Interviewer: The target is a UPF0033 domain-containing protein from Asticcacaulis: MTNLTKYIVDARGHRCPVPTLRLRKRLEETSQGTVVILWVDDPMAKVDVPHFCNKNNYIITSFNFEGDFMTFAVTRSGAD

The starting antibody Fv, with its heavy (HC) and light (LC) chains each numbered sequentially, is: VH: QVQLVQSGAEVKKPGSSVKVSCKASGGSFSNKGVSWVRQAPGQGLEWMGGIIQILDLTNYAQKFQGRVTITADESSAYMELSSLRSEDTAVYYCATSEGEPTMTLFDYWGQGTLVTVSS VL: DIQMTQSPSTLSASVGDRVTITCRASQNINDYLAWYQQKPGKAPNLLIYKASTLQTGVPSRFSGSGSGTEFTLTISSLQPDDLATYYCQQHLKFPTFGQGTKVEVK

Here is the predicted structure of the unmutated complex.
């Protein structure tokens, strides 16, 4: 496995709650100063991911639409 | 092509509030977000917070949490700062990103709004 | 918060000089670093993002390098139009800026 797959959470083909649960798991496994990139194609992700991040004090630093799927760049708040 | 035009300079008393507006001219705002950055006289730049309108997501710098409110509509953004004190004297900028989709880059800036807080 | 420290605070140089400004982050920001130019009375102008990517319309005499915690902005041949204050800014998390580097004519 490469370092790139460590920071990417591919949740395409999944619906709520799988994308946000996988995102949380990866954020808990990585250091505070890293960005995790969530790949998701659930149409509800534009609502679900921001809501989830707000509840958990995660920061969405970028959002992009890659045609068939969305990407969210997410980091923890950096309180640590 | 898009220009950000801010409301005019303001003089305020300590303890009051100010609301600064930012309007996209010649089109709409970036769909990626609008941030507010301030600069006290002779000082550096300080990010206050921002909004990603497409996600209905607002973020505030910890220093301003509880005193700042950032809102937006289709073509305008607003920043309201309450409980003003003399240290809040600064030029306030709105800024957006139109490049790679990050919410923390600022390639378009408003002209700035001077807010002076004095007794 | 990620603290950004620039060096030097003020730099005097002649037209045509190679100018180097450094920026240090208090923790690893990978390549999430931007450089801005600000002239008196004006808003900042984005020069570089992701440490080394030149913004559209910025002259090629500007370049950026670095990763991790140490970054450099280089102006290969200083022009009169380049007299300004320069700020680094990390864009990994909620933005924080360096204190600025004022470039003056010798």
């Amino acid at each position: 496995m490469t370092n790139l797959t460590k920071y990417i959470v591919d949740a395409r083909g999944h619906r709520c709650p799988v994308p946000t649960l996988r995102l949380r798991k990866r954020l808990e496994e990585t250091s505070q100063g890293t960005v995790v990139i969530l790949w998701v194609d659930d149409p509800m992700a534009k609502v679900d991911v921001p809501h989830f991040c707000n509840k958990n004090n995660y920061i969405i630093t970028s959002f992009n639409f890659e045609g068939d799927f969305m990407t969210f760049a997410v980091t923890r708040s950096g309180a640590d | 092509q898009v220009q950000l035009v801010q409301s005019g300079a303001e003089v305020k008393k300590p303890g009051s509030s100010v609301k600064v507006s930012c309007k996209a001219s010649g089109g709409s705002f970036s769909n990626k977000g609008v941030s507010w950055v301030r600069q006290a006289p002779g000082q550096g730049l300080e990010w206050m917070g921002g909004i990603i309108q497409i996600l209905d997501l607002t973020n505030y710098a910890q220093k301003f949490q509880g005193r700042v409110t950032i809102t937006a509509d289709e073509s305008s953004a607003y920043m309201e700062l309450s409980s003003l004190r003399s240290e809040d004297t600064a030029v306030y900028y709105c800024a957006t990103s139109e490049g790679e989709p990050t919410m923390t880059l600022f390639d378009y800036w408003g002209q700035g709004t001077l807010v002076t807080v004095s007794s | 918060d990620i603290q950004m420290t620039q060096s030097p605070s003020t730099l005097s140089a002649s037209v045509g000089d190679r100018v180097t400004i450094t920026c240090r982050a208090s923790q690893n920001i990978n390549d999430y670093l931007a450089w801005y130019q600000q002239k008196p009375g004006k808003a900042p102008n984005l020069l570089i993002y992701k440490a080394s990517t030149l913004q559209t319309g910025v002259p090629s005499r500007f370049s950026g390098s670095g990763s991790g915690t140490e970054f450099t902005l280089t102006i290969s041949s200083l022009q009169p139009d380049d007299l300004a204050t320069y700020y680094c800014q990390q864009h990994l998390k909620f933005p924080t800026f360096g204190q600025g580097t004022k470039v003056e004519v010798k």

Designer: Every structure and effect here is a computed prediction, not a measurement.

Interviewer: Is predicted binding gained or reduced with LC L92Q?

Designer: Reduced. The leucine rests against target G33, whereas the glutamine candidate cannot be placed reliably, which leaves the cause unclear. The starting design remains the parent.

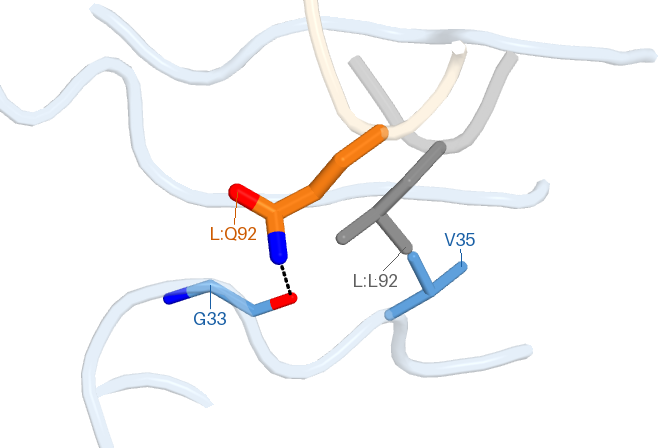
LC L92Q near target G33 and V35, with the old side chain gray, the new one orange and target residues blue. These views use one predicted model apiece and draw its polar contacts as dashes; the discussion ignores those that don't recur across predictions.

Interviewer: Is the antibody expected to bind better with HC M103Y?

Designer: No, about the same, so the parent stays. Methionine makes a backbone-to-backbone hydrogen bond with target T61, while tyrosine bonds to the backbone of target I60. One interaction may simply substitute for the other.

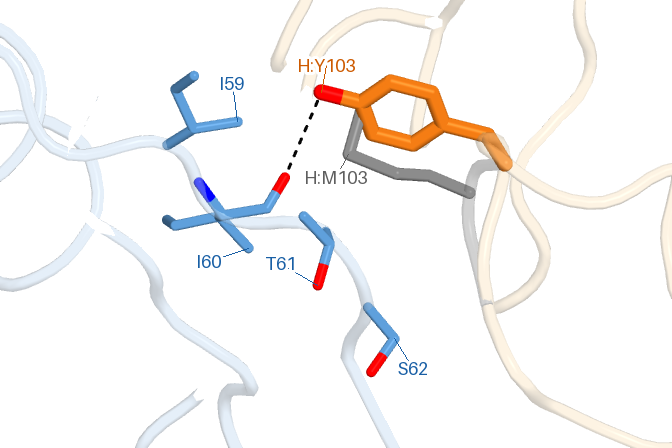
HC M103Y with target I59, I60, T61 and S62.

Interviewer: Does HC M103I weaken or strengthen the modelled association?

Designer: It strengthens it, and this becomes the parent. The backbone bond to target T61 persists, and HC I52 replaces HC T102 in nestling against target S62. Isoleucine branches close to the backbone and favors extended conformations, so it may steady CDR-H3 alongside the target's strand.

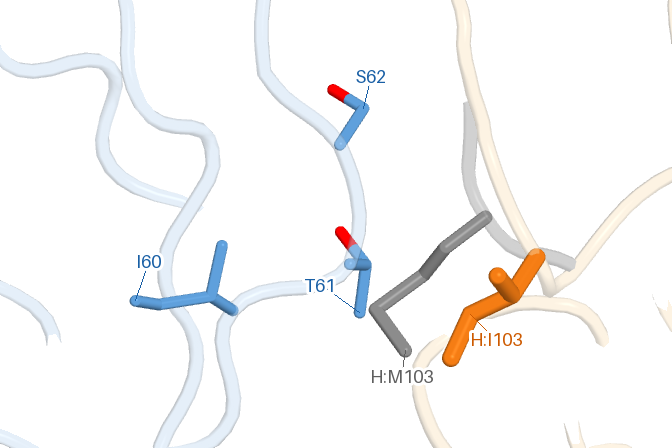
HC M103I beside target I60, T61 and S62.

Interviewer: Up, down or flat: predicted binding after LC L92A?

Designer: Flat, so it isn't kept. Leucine lies against target G33 and T34; alanine only grazes that area. Hydrogen bonds from LC N30 and K93 to the target disappear, but LC N28 gains one to target S31 and LC K93 meets target T75, which may compensate.

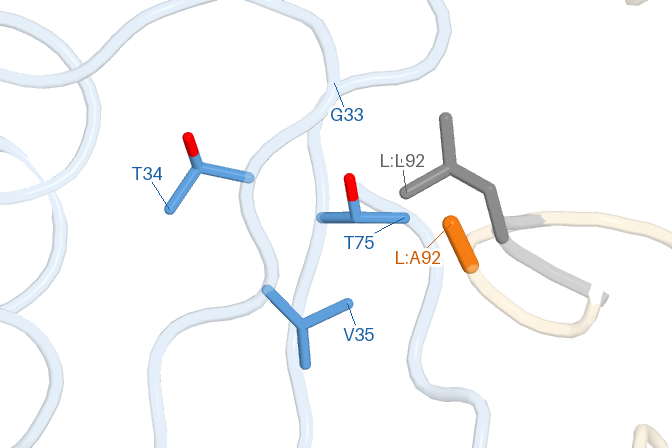
LC L92A with target G33, T34, V35 and T75.

Interviewer: Does LC N30M bring a gain or a reduction in computed binding?

Designer: A large reduction. This CDR-L1 asparagine hydrogen-bonds to the backbone of target G33, in a loop. The methionine candidate has no dependable pose, plausibly because its side chain cannot donate that bond.

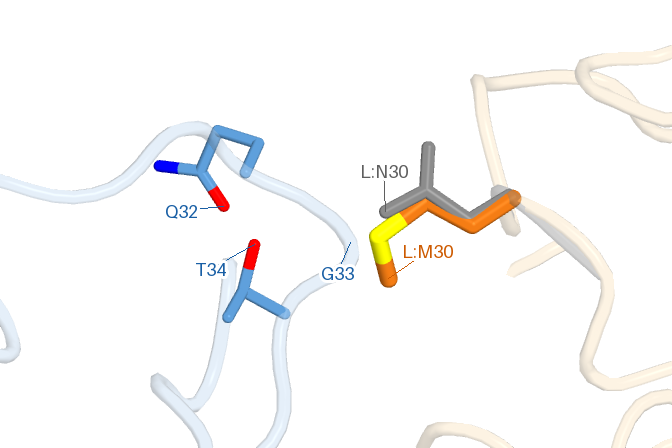
LC N30M laid onto the parent's pose, near target Q32, G33 and T34.

Interviewer: Is a candidate with HC I54L and LC F94W predicted to bind better?

Designer: No, worse. HC I54 touches target F63 and F65; leucine keeps F63, loses F65 and adds a backbone hydrogen bond with target K46. Tryptophan meets target I59 as phenylalanine does, while LC K93 loses its bond to target S77. Losing the aromatic contact could matter, but neither mutation is tested alone.

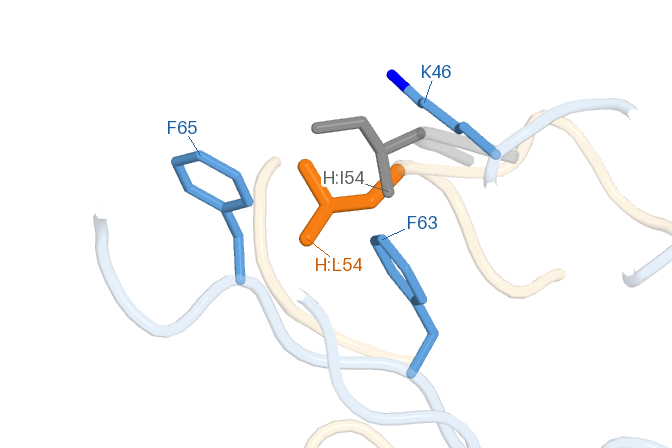
HC I54L with target K46, F63 and F65.

Interviewer: Does HC L55R weaken or strengthen the predicted association?

Designer: It weakens it greatly. This CDR-H2 leucine sits against target K46, F63 and F72, and with arginine the placement becomes uncertain. A positive charge probably suits neither the greasy patch nor the neighboring lysine.

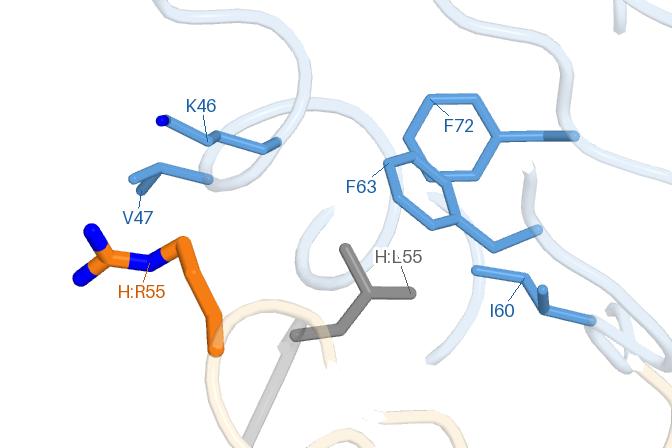
HC L55R among target K46, V47, I60, F63 and F72.

Interviewer: Is modelled binding up, down or flat after HC I52V?

Designer: Far down. Isoleucine leans on target S62, and the valine candidate finds no convincing position. Valine is only a carbon smaller, so that contact hardly explains so large a drop. The isoleucine might also support the shape of CDR-H2.

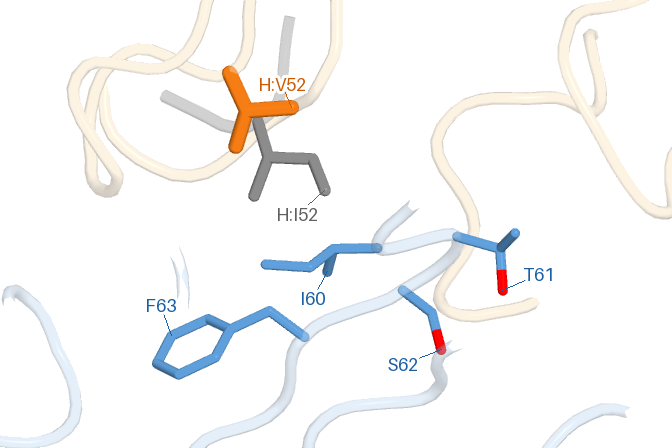
HC I52V near target I60, T61, S62 and F63.

Interviewer: Is predicted binding gained or reduced with HC L55G?

Designer: Sharply reduced. Where leucine reaches target K46, F63 and F72, glycine merely brushes F63. New contacts from HC I52, L57 and P101 don't make up the difference. Removing the side chain likely leaves the patch uncovered and loosens the loop.

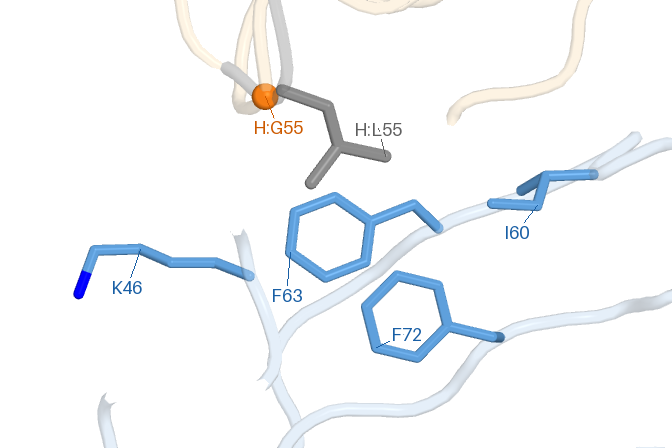
HC L55G with target K46, I60, F63 and F72.

Interviewer: Should we expect better binding from HC T102L together with LC F94V?

Designer: No, much worse. In the parent, the threonine hydrogen-bonds to the backbone of target T61 and the phenylalanine covers target I59. Neither replacement can be located with confidence. Losing the hydroxyl, the ring or both could be responsible.

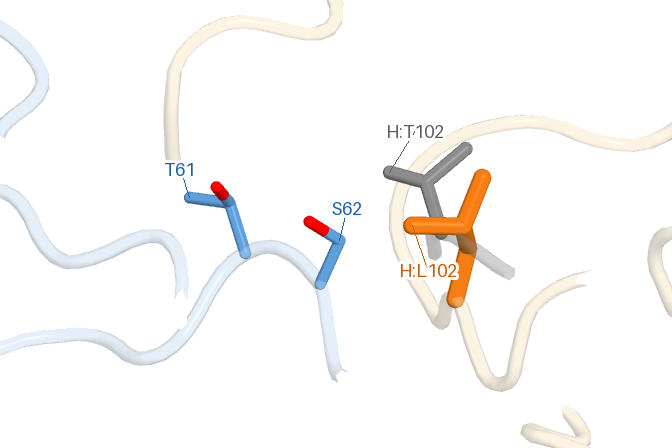
HC T102L beside target T61 and S62.

Interviewer: Does LC L92N weaken or strengthen the computed association?

Designer: It does neither, and the parent stands. Asparagine gives up leucine's contact with target T34 but stays against G33, hydrogen-bonding to its backbone. LC K93 trades its bond to target S77 for bonds to Q32 and T75. Since alanine is tolerated too, hydrophobic bulk seems unnecessary here, though glutamine's setback remains unexplained.

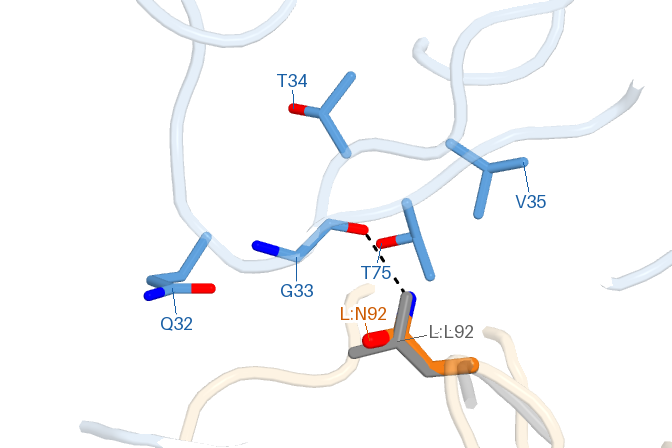
LC L92N with target Q32, G33, T34, V35 and T75.

Interviewer: Up, down or flat: expected binding after HC T104N?

Designer: Down a long way. Threonine fits against target T61, while the asparagine candidate lacks a trustworthy pose. I infer that the more polar, differently shaped amide fits this spot poorly.

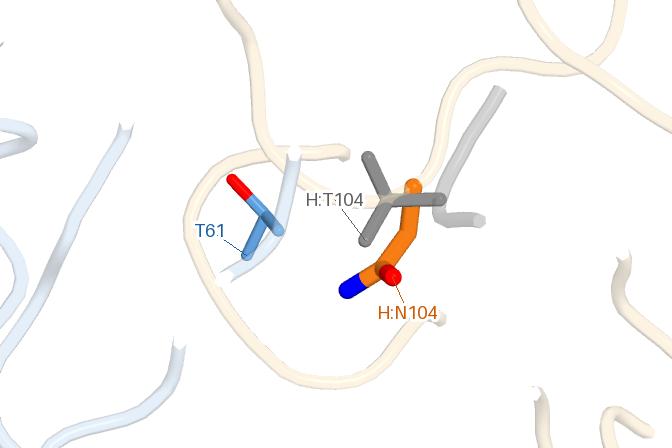
HC T104N next to target T61.

Interviewer: Is modelled binding gained or reduced with HC L55W plus HC L57H?

Designer: Greatly reduced. HC L55 normally meets target K46, F63 and F72, and HC L57 meets target I60. With both rings introduced, no reliable arrangement emerges. Crowding is plausible, but I can't assign it to either mutation.

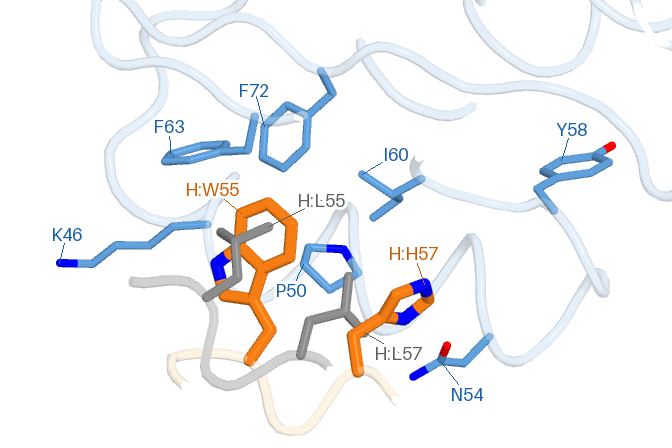
HC L55W and L57H amid target K46, P50, I60, F63 and F72.

Interviewer: Is the antibody predicted to bind better with HC I103S?

Designer: No, far worse. Isoleucine pairs its backbone with target T61; with serine, the pose is uncertain. Serine has the same backbone groups available, which suggests that a larger, more hydrophobic side chain helps hold them in place.

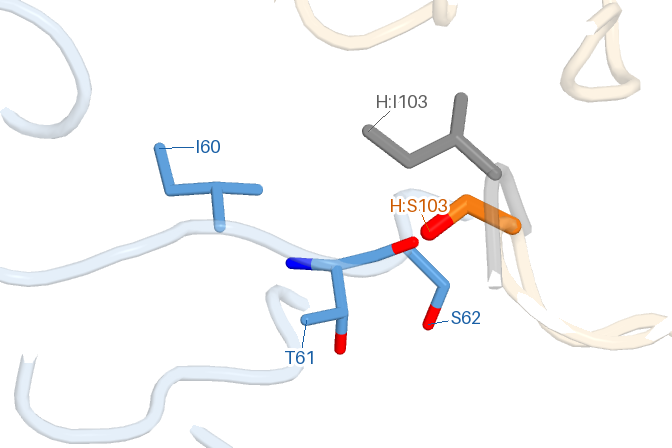
HC I103S laid onto the parent's pose, beside target I60, T61 and S62.

Interviewer: Does HC L57F weaken or strengthen the modelled association?

Designer: It weakens it. Phenylalanine keeps leucine's contact with target I60 and also reaches P50, C53 and N54, while HC I52 and L55 now touch target I60 too. These contacts don't explain the decline; touching more of the target need not mean fitting it better.

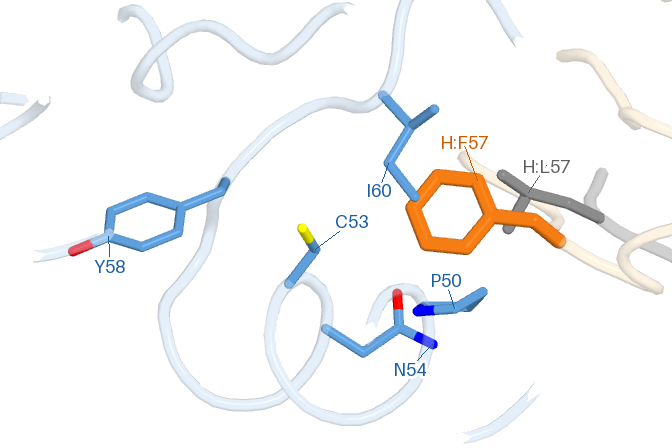
HC L57F with target P50, C53, N54, Y58 and I60.

Interviewer: Is predicted binding up, down or flat after HC T104V?

Designer: Up, and it joins HC M103I in the parent. Both threonine and valine sit against target T61. Valine preserves the branched shape while swapping a hydroxyl for a methyl. Taken with the asparagine result, that suggests a preference for a compact, nonpolar group, which costs less to withdraw from water.

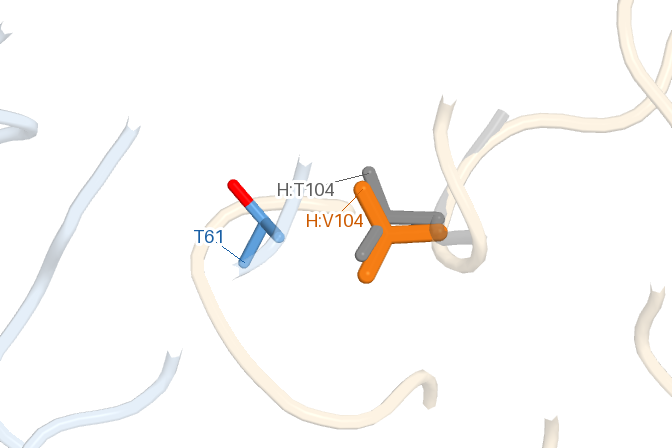
HC T104V next to target T61.

Interviewer: Is computed binding gained or reduced with HC T102I and LC Q27R?

Designer: Reduced. Isoleucine contacts target S62 but loses threonine's hydrogen bond to the backbone of target T61. LC Q27 has no stable target contact, and arginine only skims target G78 and D80. The lost bond is a reasonable suspect, as with HC T102L, but both candidates carry another mutation.

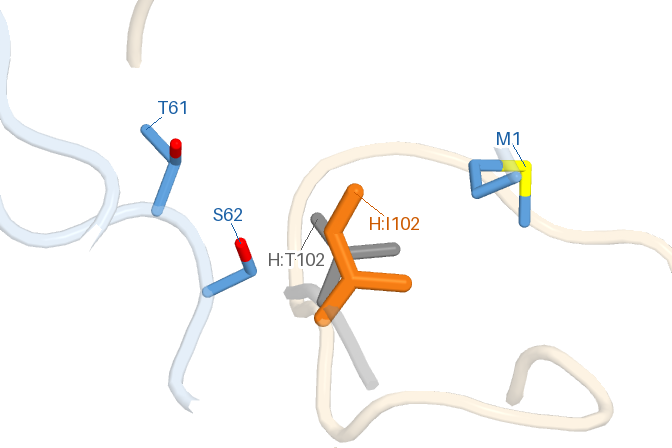
HC T102I with target M1, T61 and S62.

Interviewer: Is binding expected to be better with HC E98N and HC P101I?

Designer: Yes, better, and both are kept. Isoleucine retains proline's backbone pairing and side-chain contact with target F63, and reaches F65 instead of N64. HC L55 picks up target P50, while HC I52 leaves target S62. Neither residue at HC 98 steadily touches the target. Added hydrophobic contact may help, but so might removing glutamate's charge, and the effects can't be separated.

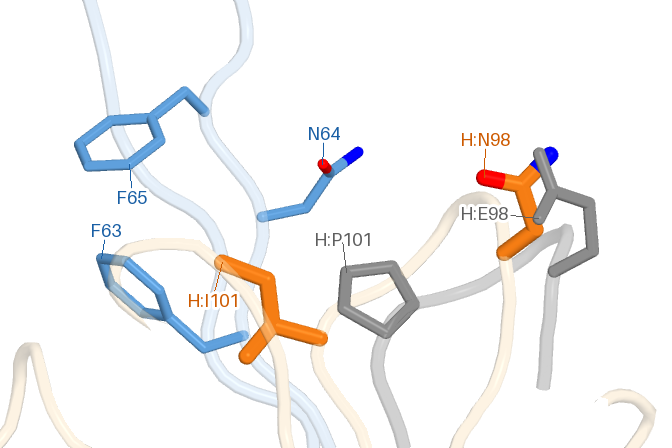
HC P101I and E98N, with target F63, N64 and F65.

Interviewer: Which candidate comes out best overall?

Designer: That one, carrying HC E98N, P101I, M103I and T104V. It has a confidently modelled interface and is predicted to bind far better than the start: VH: QVQLVQSGAEVKKPGSSVKVSCKASGGSFSNKGVSWVRQAPGQGLEWMGGIIQILDLTNYAQKFQGRVTITADESSAYMELSSLRSEDTAVYYCATSNGEITIVLFDYWGQGTLVTVSS VL: DIQMTQSPSTLSASVGDRVTITCRASQNINDYLAWYQQKPGKAPNLLIYKASTLQTGVPSRFSGSGSGTEFTLTISSLQPDDLATYYCQQHLKFPTFGQGTKVEVK

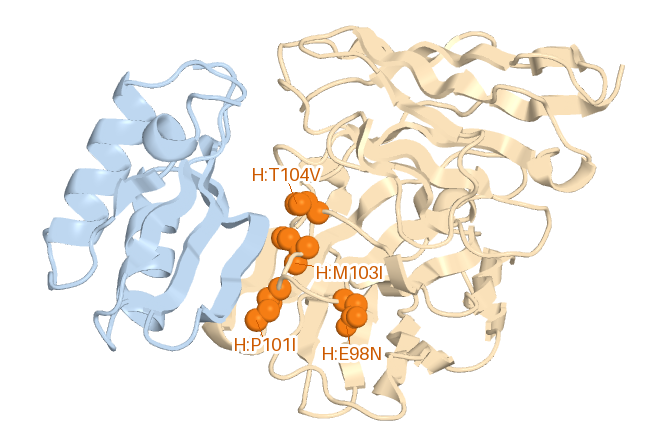
The whole final complex, with the target pale blue, the binder pale orange and side chains that differ from the start as orange spheres.

Interviewer: What does this target want from a binder?

Designer: The predictions favor a CDR-H3 that pairs with the target's strand, with backbone bonds from HC 101 to target F63 and from HC 103 to target T61. Branched, nonpolar side chains suit this stretch: isoleucine at HC 103, valine at HC 104 and, less certainly, isoleucine at HC 101. HC E100 and T102 supply hydrogen bonds to target S62 and T61, respectively.

In CDR-H2, they favor aliphatic residues: HC I54 and L55 over the target's phenylalanines, HC L57 against target I60, and isoleucine retained at HC 52. LC N30 should keep its bond to target G33, while the rings of LC Y32 and F94 cover target V35 and I59. LC 92 is more forgiving, accepting alanine or asparagine, though not glutamine.

The predictions argue against arginine or glycine at HC 55, small polar replacements at HC 103 and 104, and an aromatic ring at HC 57, even when it adds contacts.